# Nanobody design against a Bacillales phosphoenolpyruvate–glycerone phosphotransferase

The target is a phosphoenolpyruvate–glycerone phosphotransferase from Bacillales, and the sequence used may represent a single domain of it. The binder is a nanobody (VHH) of 125 residues.

Target sequence: MNTEEWKYIVAQALQNVVNHEEDLNNLDRALGDGDHGTTIARGMKSAIDALSQETYHYANEVFTAVGNQMLNTMGGASGVLFGVLFRTAKKCSKQADMNVTYLLEMLEAGLEALRKRSGANQGDKTMIDALVPAVEAVVNDVKNGETDIVVALQHAANAAKEGAEATTDMLAHFGRAKFLGERSKFVMDPGSASVSFLFEGLYTAASTVASGEL

Starting nanobody: QVQLQESGGGTVQPGGSLKLSCSAAPEFNLGAYNVGWFRQAPGQEREFVAGIYVIGSNTYYADSVKGRFTISRDNAMNAVYLQMNSVKAEDTAVYYCAAGAPYGDVDDEEELSYWGQGTQVTVSS

The predicted pose of the binder on its target:
């Protein structure tokens, strides 16, 4: 999988999140301002457009470009956190070919950067609750000698989805939702839902590229 | 053009305590920035000590100071503090505060755009 194939996969993953804009707004109406989907779709549409106008030598530059666009066009804590998640890839290795180990390097860097900034842990009802299981799934694949990035993305997508669904029963400890107390339960965290849609999109697009159906 | 101002430096005995302050002119809202503390001993490279992020006000510490130093933010006072407890001789240095955009890292000097002039801390018996 070369950098241009990775760029296509990432752009499709962002589009999958954009396609769920109203679902994300509906989740956010219960826990916040009701605009999470609108805000993230603005950032991700800008990133998709920027990716379409550039070619890249190294796969980490794709995530870096996404992060920069999201930081330039989103606001608030969500904009900083999602932007940092992607932009941190600028500090990663420069490789023209994607593989499972390189994917893990970028995902671990992003997760570490989010933990440093937010202080959030699993159980706090944030995007971390979907991201940590997804990263752990790829860690396990590397440990087991998995070399098929489509398989690793499938495992990450399934884990992110389960992590996002698990937030339904959590109390919010951060953001505006922390003031809801017990009322923050029974609604999935919109940030974790966005992470789940992102990994779903990465898997689906990677599967399409690997099958040769483009 | 923007200057951060460190204060509270001085001489302290080993095992003692000292509190450093980082402040800025009123028109510079320090609460909108990540803030880091760095130190430089004579003949040494400048090193990260502690930082505080804008998002969640999370804190991050160098291993050498964990459990002894505490960084905190007071947006009403437009200030960031470094509480130094159980100080050691190796804590002797010039201490600098630095500020950078929320998306940057507190321990990456390249992502910190605003620096103070430094304040001397001397640990001696």

The site is mostly helical. It has a hydrophobic patch formed by target L71, A77, V80, L81 and V84, positive charges at R87, K90 and K91, and a basic stretch, R115, K116 and R117, that leads through S118 into a loop at G119. The nanobody meets it with CDR2 and CDR3. Numbering is sequential along each chain and follows no antibody scheme.

All complexes here are modeled, so every structure and binding outcome is a prediction, not a measurement. Each mutant is built on and compared with the baseline, meaning the best design so far, and all swaps are in the nanobody.

Mutant 1. P102R, in CDR3, is predicted to be harmless but brings no gain. The proline rests against target V80, and the arginine does the same, plausibly through the aliphatic part of its side chain. Its charge finds no partner, and the baseline keeps P102.

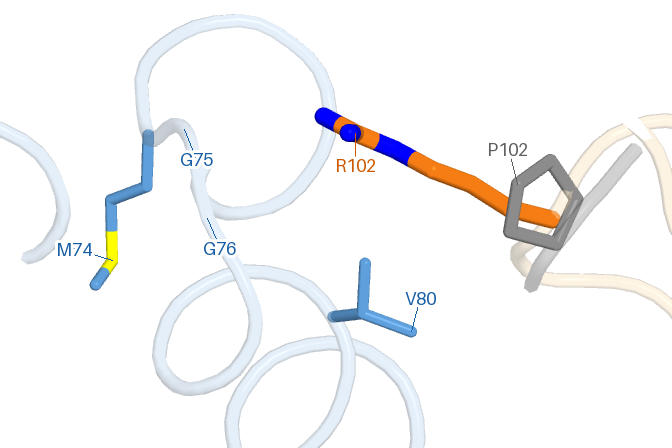
P102R near target M74, G75, G76 and V80, with the old side chain in gray, the new one in orange and target residues in blue. Each close-up shows one of several predicted models, with close polar atoms joined by dashes; a bond that most other predictions lack is treated as absent in the text.

Mutant 2. Y53W + Y103R + D105K comes out far behind in the prediction and is dropped. In the baseline, Y53 of CDR2 lies against target K116 and R117. In CDR3, Y103 contacts target L71 and R87 and hydrogen-bonds to R117 through its backbone, while D105 forms a salt bridge with K116. The mutant cannot be placed with confidence. Adding positive charges opposite a basic surface is a likely cause, though no single swap can be blamed.

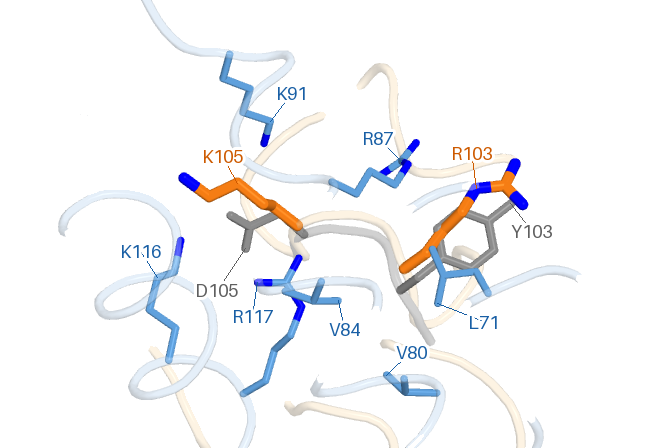
Y103R + D105K laid onto the baseline pose, with target L71, R87, K116 and R117 among the residues drawn.

Mutant 3. D105H is predicted to destabilize the complex greatly, so D105 stays. The aspartate both leans on target K116 and pairs with its charge. Histidine is bulkier and mostly neutral, and the model finds no reliable binding position for it. As a lone swap, it suggests that the negative charge here matters.

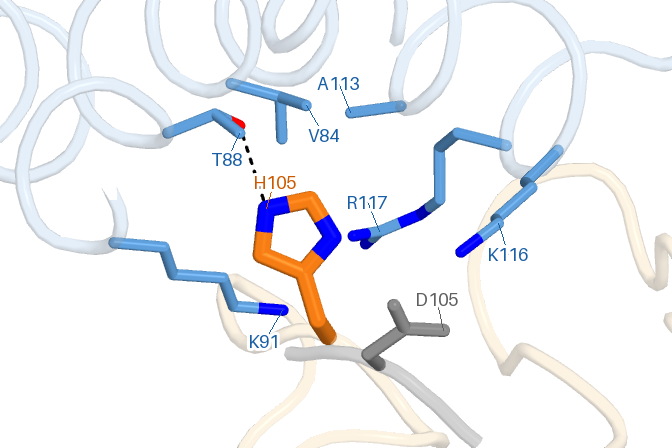
D105H with surrounding target residues, including K91, A113, K116 and R117.

Mutant 4. N58L, in CDR2, is predicted to be harmful and is not kept. The asparagine hydrogen-bonds to the backbone of target K116 and sits along R117, S118 and G119. Leucine is similar in size, but its side chain cannot make hydrogen bonds, and the mutant's placement is uncertain. The exposed backbone at this helix end probably suits a polar partner.

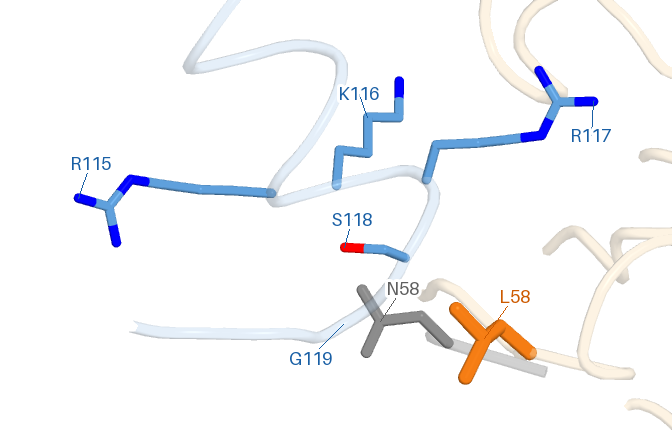
N58L beside the target stretch from R115 to G119.

Mutant 5. With Y103W + G104Y + D105Q, the design falls far behind in the prediction, and the baseline stands. The backbones of Y103 and G104 hydrogen-bond to target R117, next to the salt bridge between D105 and target K116. The swaps add bulk to this stretch and remove its charge, leaving no trustworthy pose. The lost charge could be enough, given mutant 3, but the effects cannot be separated.

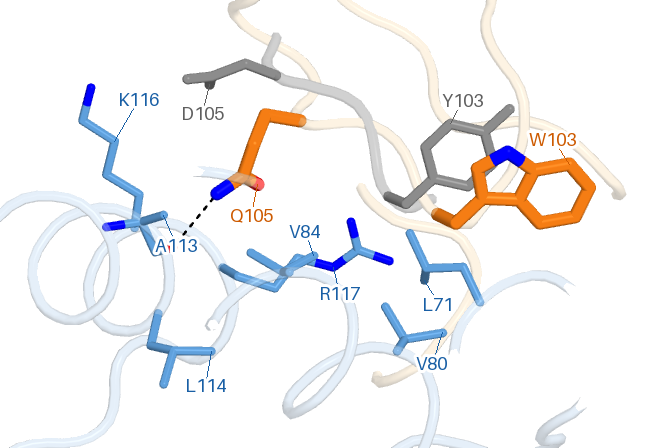
Y103W + D105Q near target L71, V80, V84, K116 and R117.

Mutant 6. D108F, further along CDR3, is predicted to destabilize the complex and is discarded. D108 forms a salt bridge with target K91. A phenyl ring can lie against a lysine but cannot balance its charge, which may be why the model no longer settles on a pose.

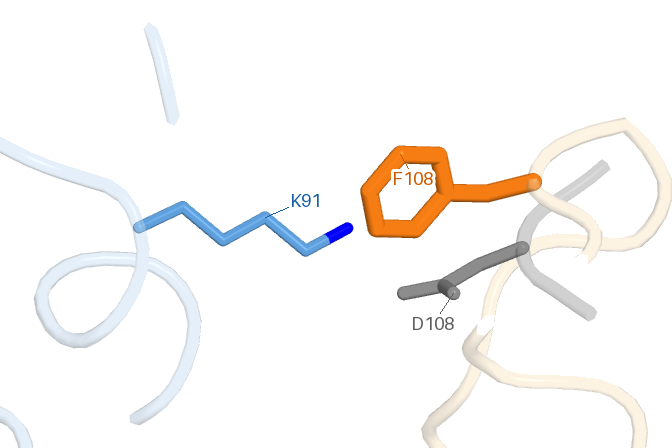
D108F opposite target K91.

Mutant 7. D108Y comes out behind in the prediction, and the aspartate remains. Tyrosine brings a hydroxyl that could in principle hydrogen-bond to target K91, yet the binding position is again unresolved. Both aromatic swaps suggest that a ring, polar or not, is a poor substitute for the small charged side chain.

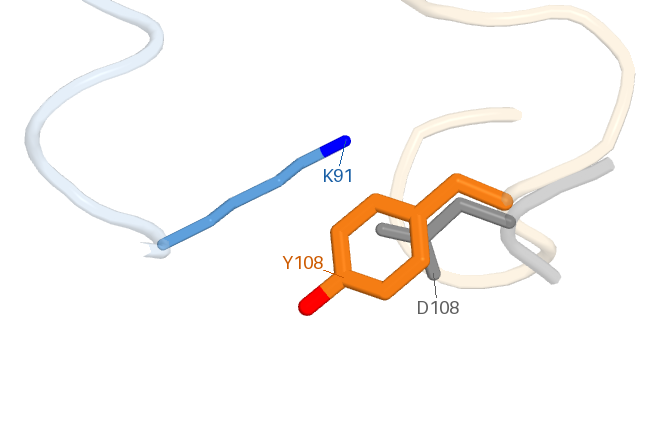
D108Y opposite target K91.

Mutant 8. N58L + Y60R + D108E is predicted to be very harmful and is set aside. It gives up the N58 side-chain hydrogen bond, puts a positive charge where Y60 of CDR2 rests on target K116, and lengthens the acid that pairs with target K91. No dependable pose emerges. N58L is already unfavorable alone, so this says little about whether glutamate could serve at 108.

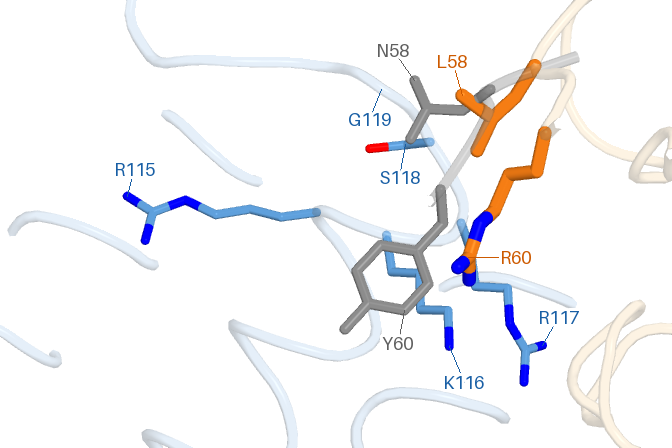
N58L + Y60R beside target R115, K116, R117, S118 and G119.

Mutant 9. P102S lands far behind in the prediction and is not adopted. The proline's contact is with target V80, and the serine version has no well-defined placement. Serine is smaller and frees the backbone, but arginine also removes the ring and does no predicted harm. The contacts do not explain so large a drop.

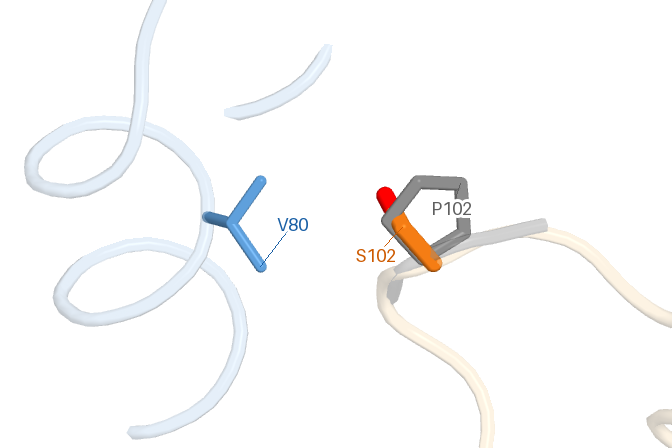
P102S next to target V80.

Mutant 10. Y60K is predicted to destabilize the complex severely, so Y60 is retained. The tyrosine lies against target K116, and an aromatic face suits both the hydrocarbon chain and the charged tip of a lysine. The swap removes that face and sets like charges side by side. Either could account for the model's failure to place the mutant reliably.

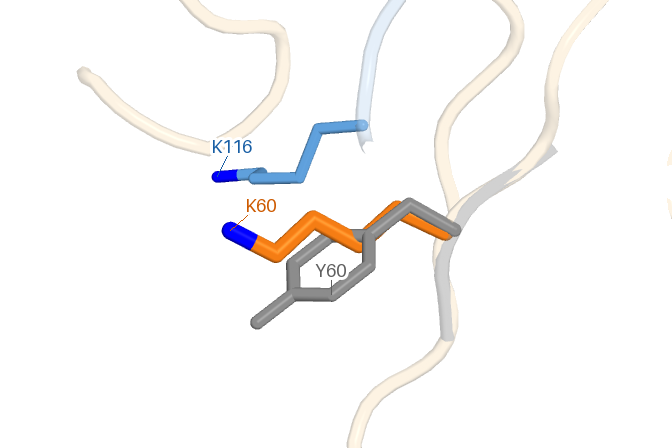
Y60K laid onto the baseline pose, with target K116.

Mutant 11. G104I comes out ahead in the prediction and becomes the baseline. The backbone hydrogen bond to target R117 is present with either residue, and the isoleucine gains no contact of its own, so the contacts leave the improvement unexplained. One possibility is that a β-branched residue in place of flexible glycine helps hold CDR3 in a suitable shape.

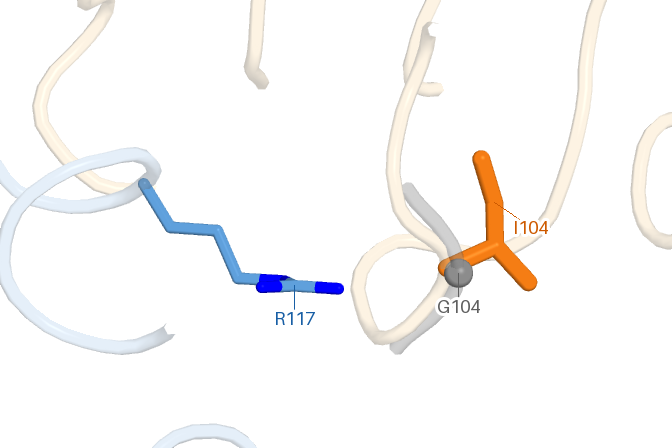
G104I beside target R117.

Mutant 12. N58D + Y103H + I104L is predicted to be highly harmful, and the G104I baseline holds. Aspartate lacks the donor with which N58 presumably bonds to the backbone of target K116. Histidine offers less surface to target L71 and R87 than tyrosine, and leucine moves the branch point at 104 away from the backbone. The pose is too uncertain to show which change matters.

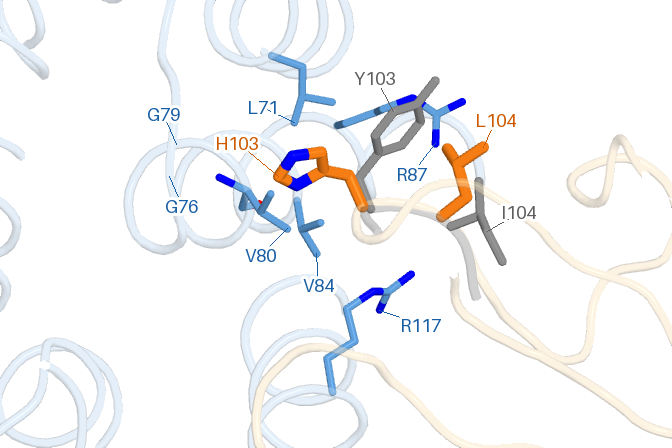
Y103H + I104L laid onto the baseline pose, near target L71, V80, V84, R87 and R117.

Mutant 13. P102D + Y103W + I104V is predicted to stabilize the complex, and all three swaps enter the baseline. W103 keeps the tyrosine's contacts with target L71 and R87 and its backbone hydrogen bond to R117. D102 only grazes target V80, and V104 loses the hydrogen bond to R117, hardly reaching that residue. Meanwhile, nanobody N58 gains a backbone-to-backbone hydrogen bond with R117. That bond, or extra negative charge near a basic site, may contribute, but no swap can be credited alone.

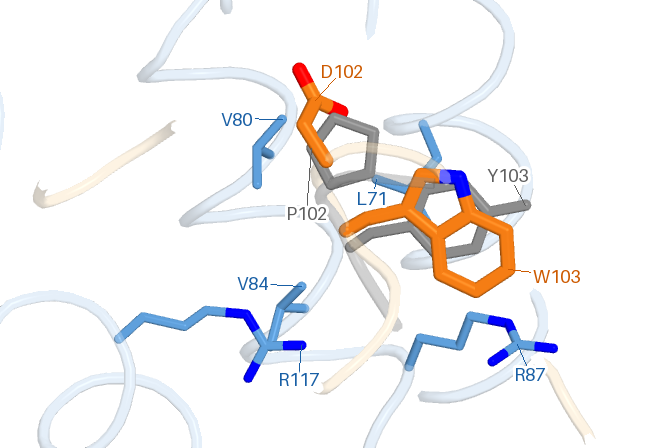
P102D + Y103W near target L71, V80, V84, R87 and R117.

Mutant 14. W103Y, which restores the original residue, is predicted to be helpful and is carried forward with D102 and V104. Either ring contacts target L71 and R87, and the backbone bond to R117 persists, so the contacts do not distinguish them. The smaller ring may simply fit better. The result suggests that the gain in mutant 13 comes from the changes at 102 and 104, singly or together.

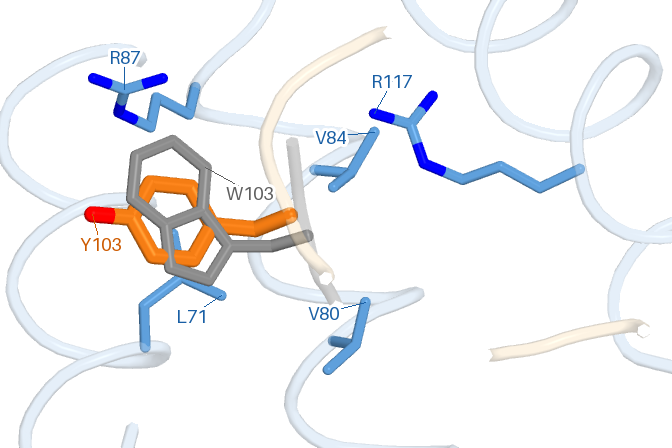
W103Y among target L71, V80, V84, R87 and R117.

Mutant 15. For N58Q + Y60W + D105Q, the prediction is far behind the baseline, which is unchanged. Q58 still lies along target R117 and S118 and reaches G119, but loses the hydrogen bonds to the K116 and R117 backbone. W60 stays against K116. Q105 trades the K116 salt bridge for contact with target A113 and a hydrogen bond to its backbone. Elsewhere, nanobody D102 gains a backbone hydrogen bond to R117, and I55 loses touch with target L81. The lost polar contacts are plausible causes, although the swaps are not separated.

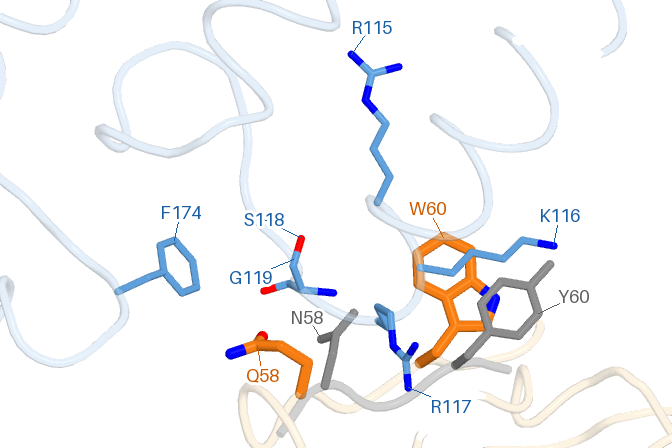
N58Q + Y60W near target R115 to G119 and F174.

Mutant 16. S57G, in CDR2, comes out level in the prediction and is not taken up. The serine has only a marginal contact with target R117, whereas the glycine makes a backbone-to-backbone hydrogen bond with it. Nanobody V104 also gains a backbone bond to R117, and D105 switches its salt bridge from target K116 to K91. Added hydrogen bonds do not guarantee a better prediction, and D105 appears able to use either lysine.

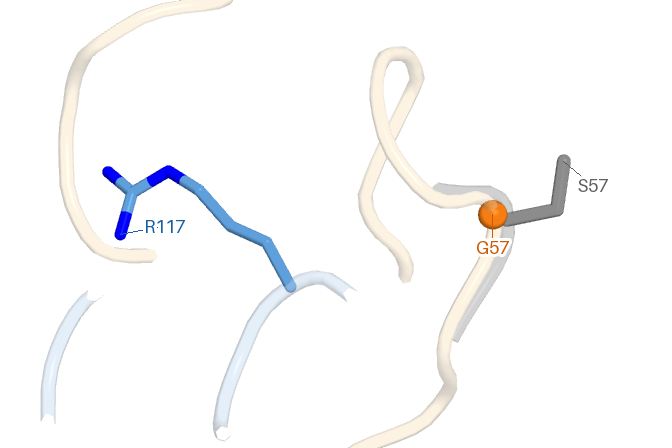
S57G beside target R117.

Mutant 17. D105L is predicted to destabilize the complex sharply and is rejected. The leucine rests on target A113 and R117, and the salt bridge to K116 is gone. In CDR2, I55 and N58 form new hydrogen bonds with R117, but Y53 leaves K116 and I55 pulls away from target A77 and L81. Nonpolar contact does not seem to replace the charge at 105, and the disturbance extends to the other loop.

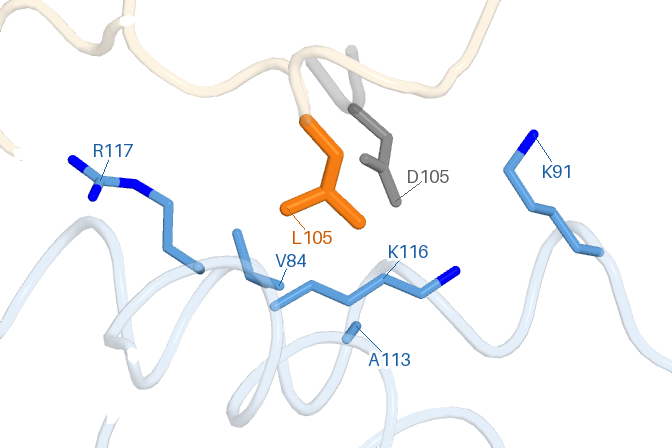
D105L among target V84, K91, A113, K116 and R117.

The best design is mutant 14, which differs from the start by P102D + G104V. It comes out far ahead of the starting nanobody in the prediction, and its modeled interface is moderately confident.

Final nanobody: QVQLQESGGGTVQPGGSLKLSCSAAPEFNLGAYNVGWFRQAPGQEREFVAGIYVIGSNTYYADSVKGRFTISRDNAMNAVYLQMNSVKAEDTAVYYCAAGADYVDVDDEEELSYWGQGTQVTVSS

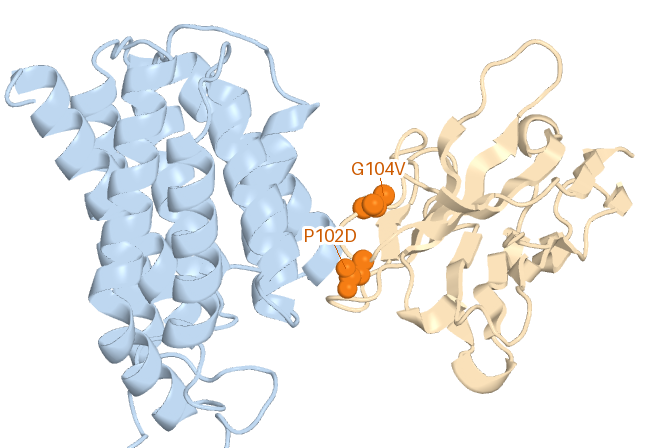
The final complex, with the target in pale blue, the nanobody in pale orange and the side chains that differ from the start as orange spheres.

Against this target, the predictions favor an acidic CDR3 facing the basic residues. Nanobody D105 and D107 pair with target K116, D108 with K91, and E111 with R87 and K90. The evidence is strongest for D105, since every mutant that replaces it falls far behind, followed by D108. At 103, tyrosine is preferred over tryptophan against target L71 and R87. Position 104 appears to suit a β-branched residue, and aspartate at 102 is part of the best combination, although neither makes much direct contact in the final model.

In CDR2, the predictions favor asparagine at 58 for bonding to the target backbone at K116 and R117, and tyrosine at 60 against K116. Y53 covers target K116 and R117, and I55 sits on the hydrophobic A77, V80 and L81, but like D107 and E111, neither is tested alone. The changes to avoid, by these predictions, are positive charges facing K116, neutral replacements for D105, aromatics at 108, leucine at 58 and serine at 102.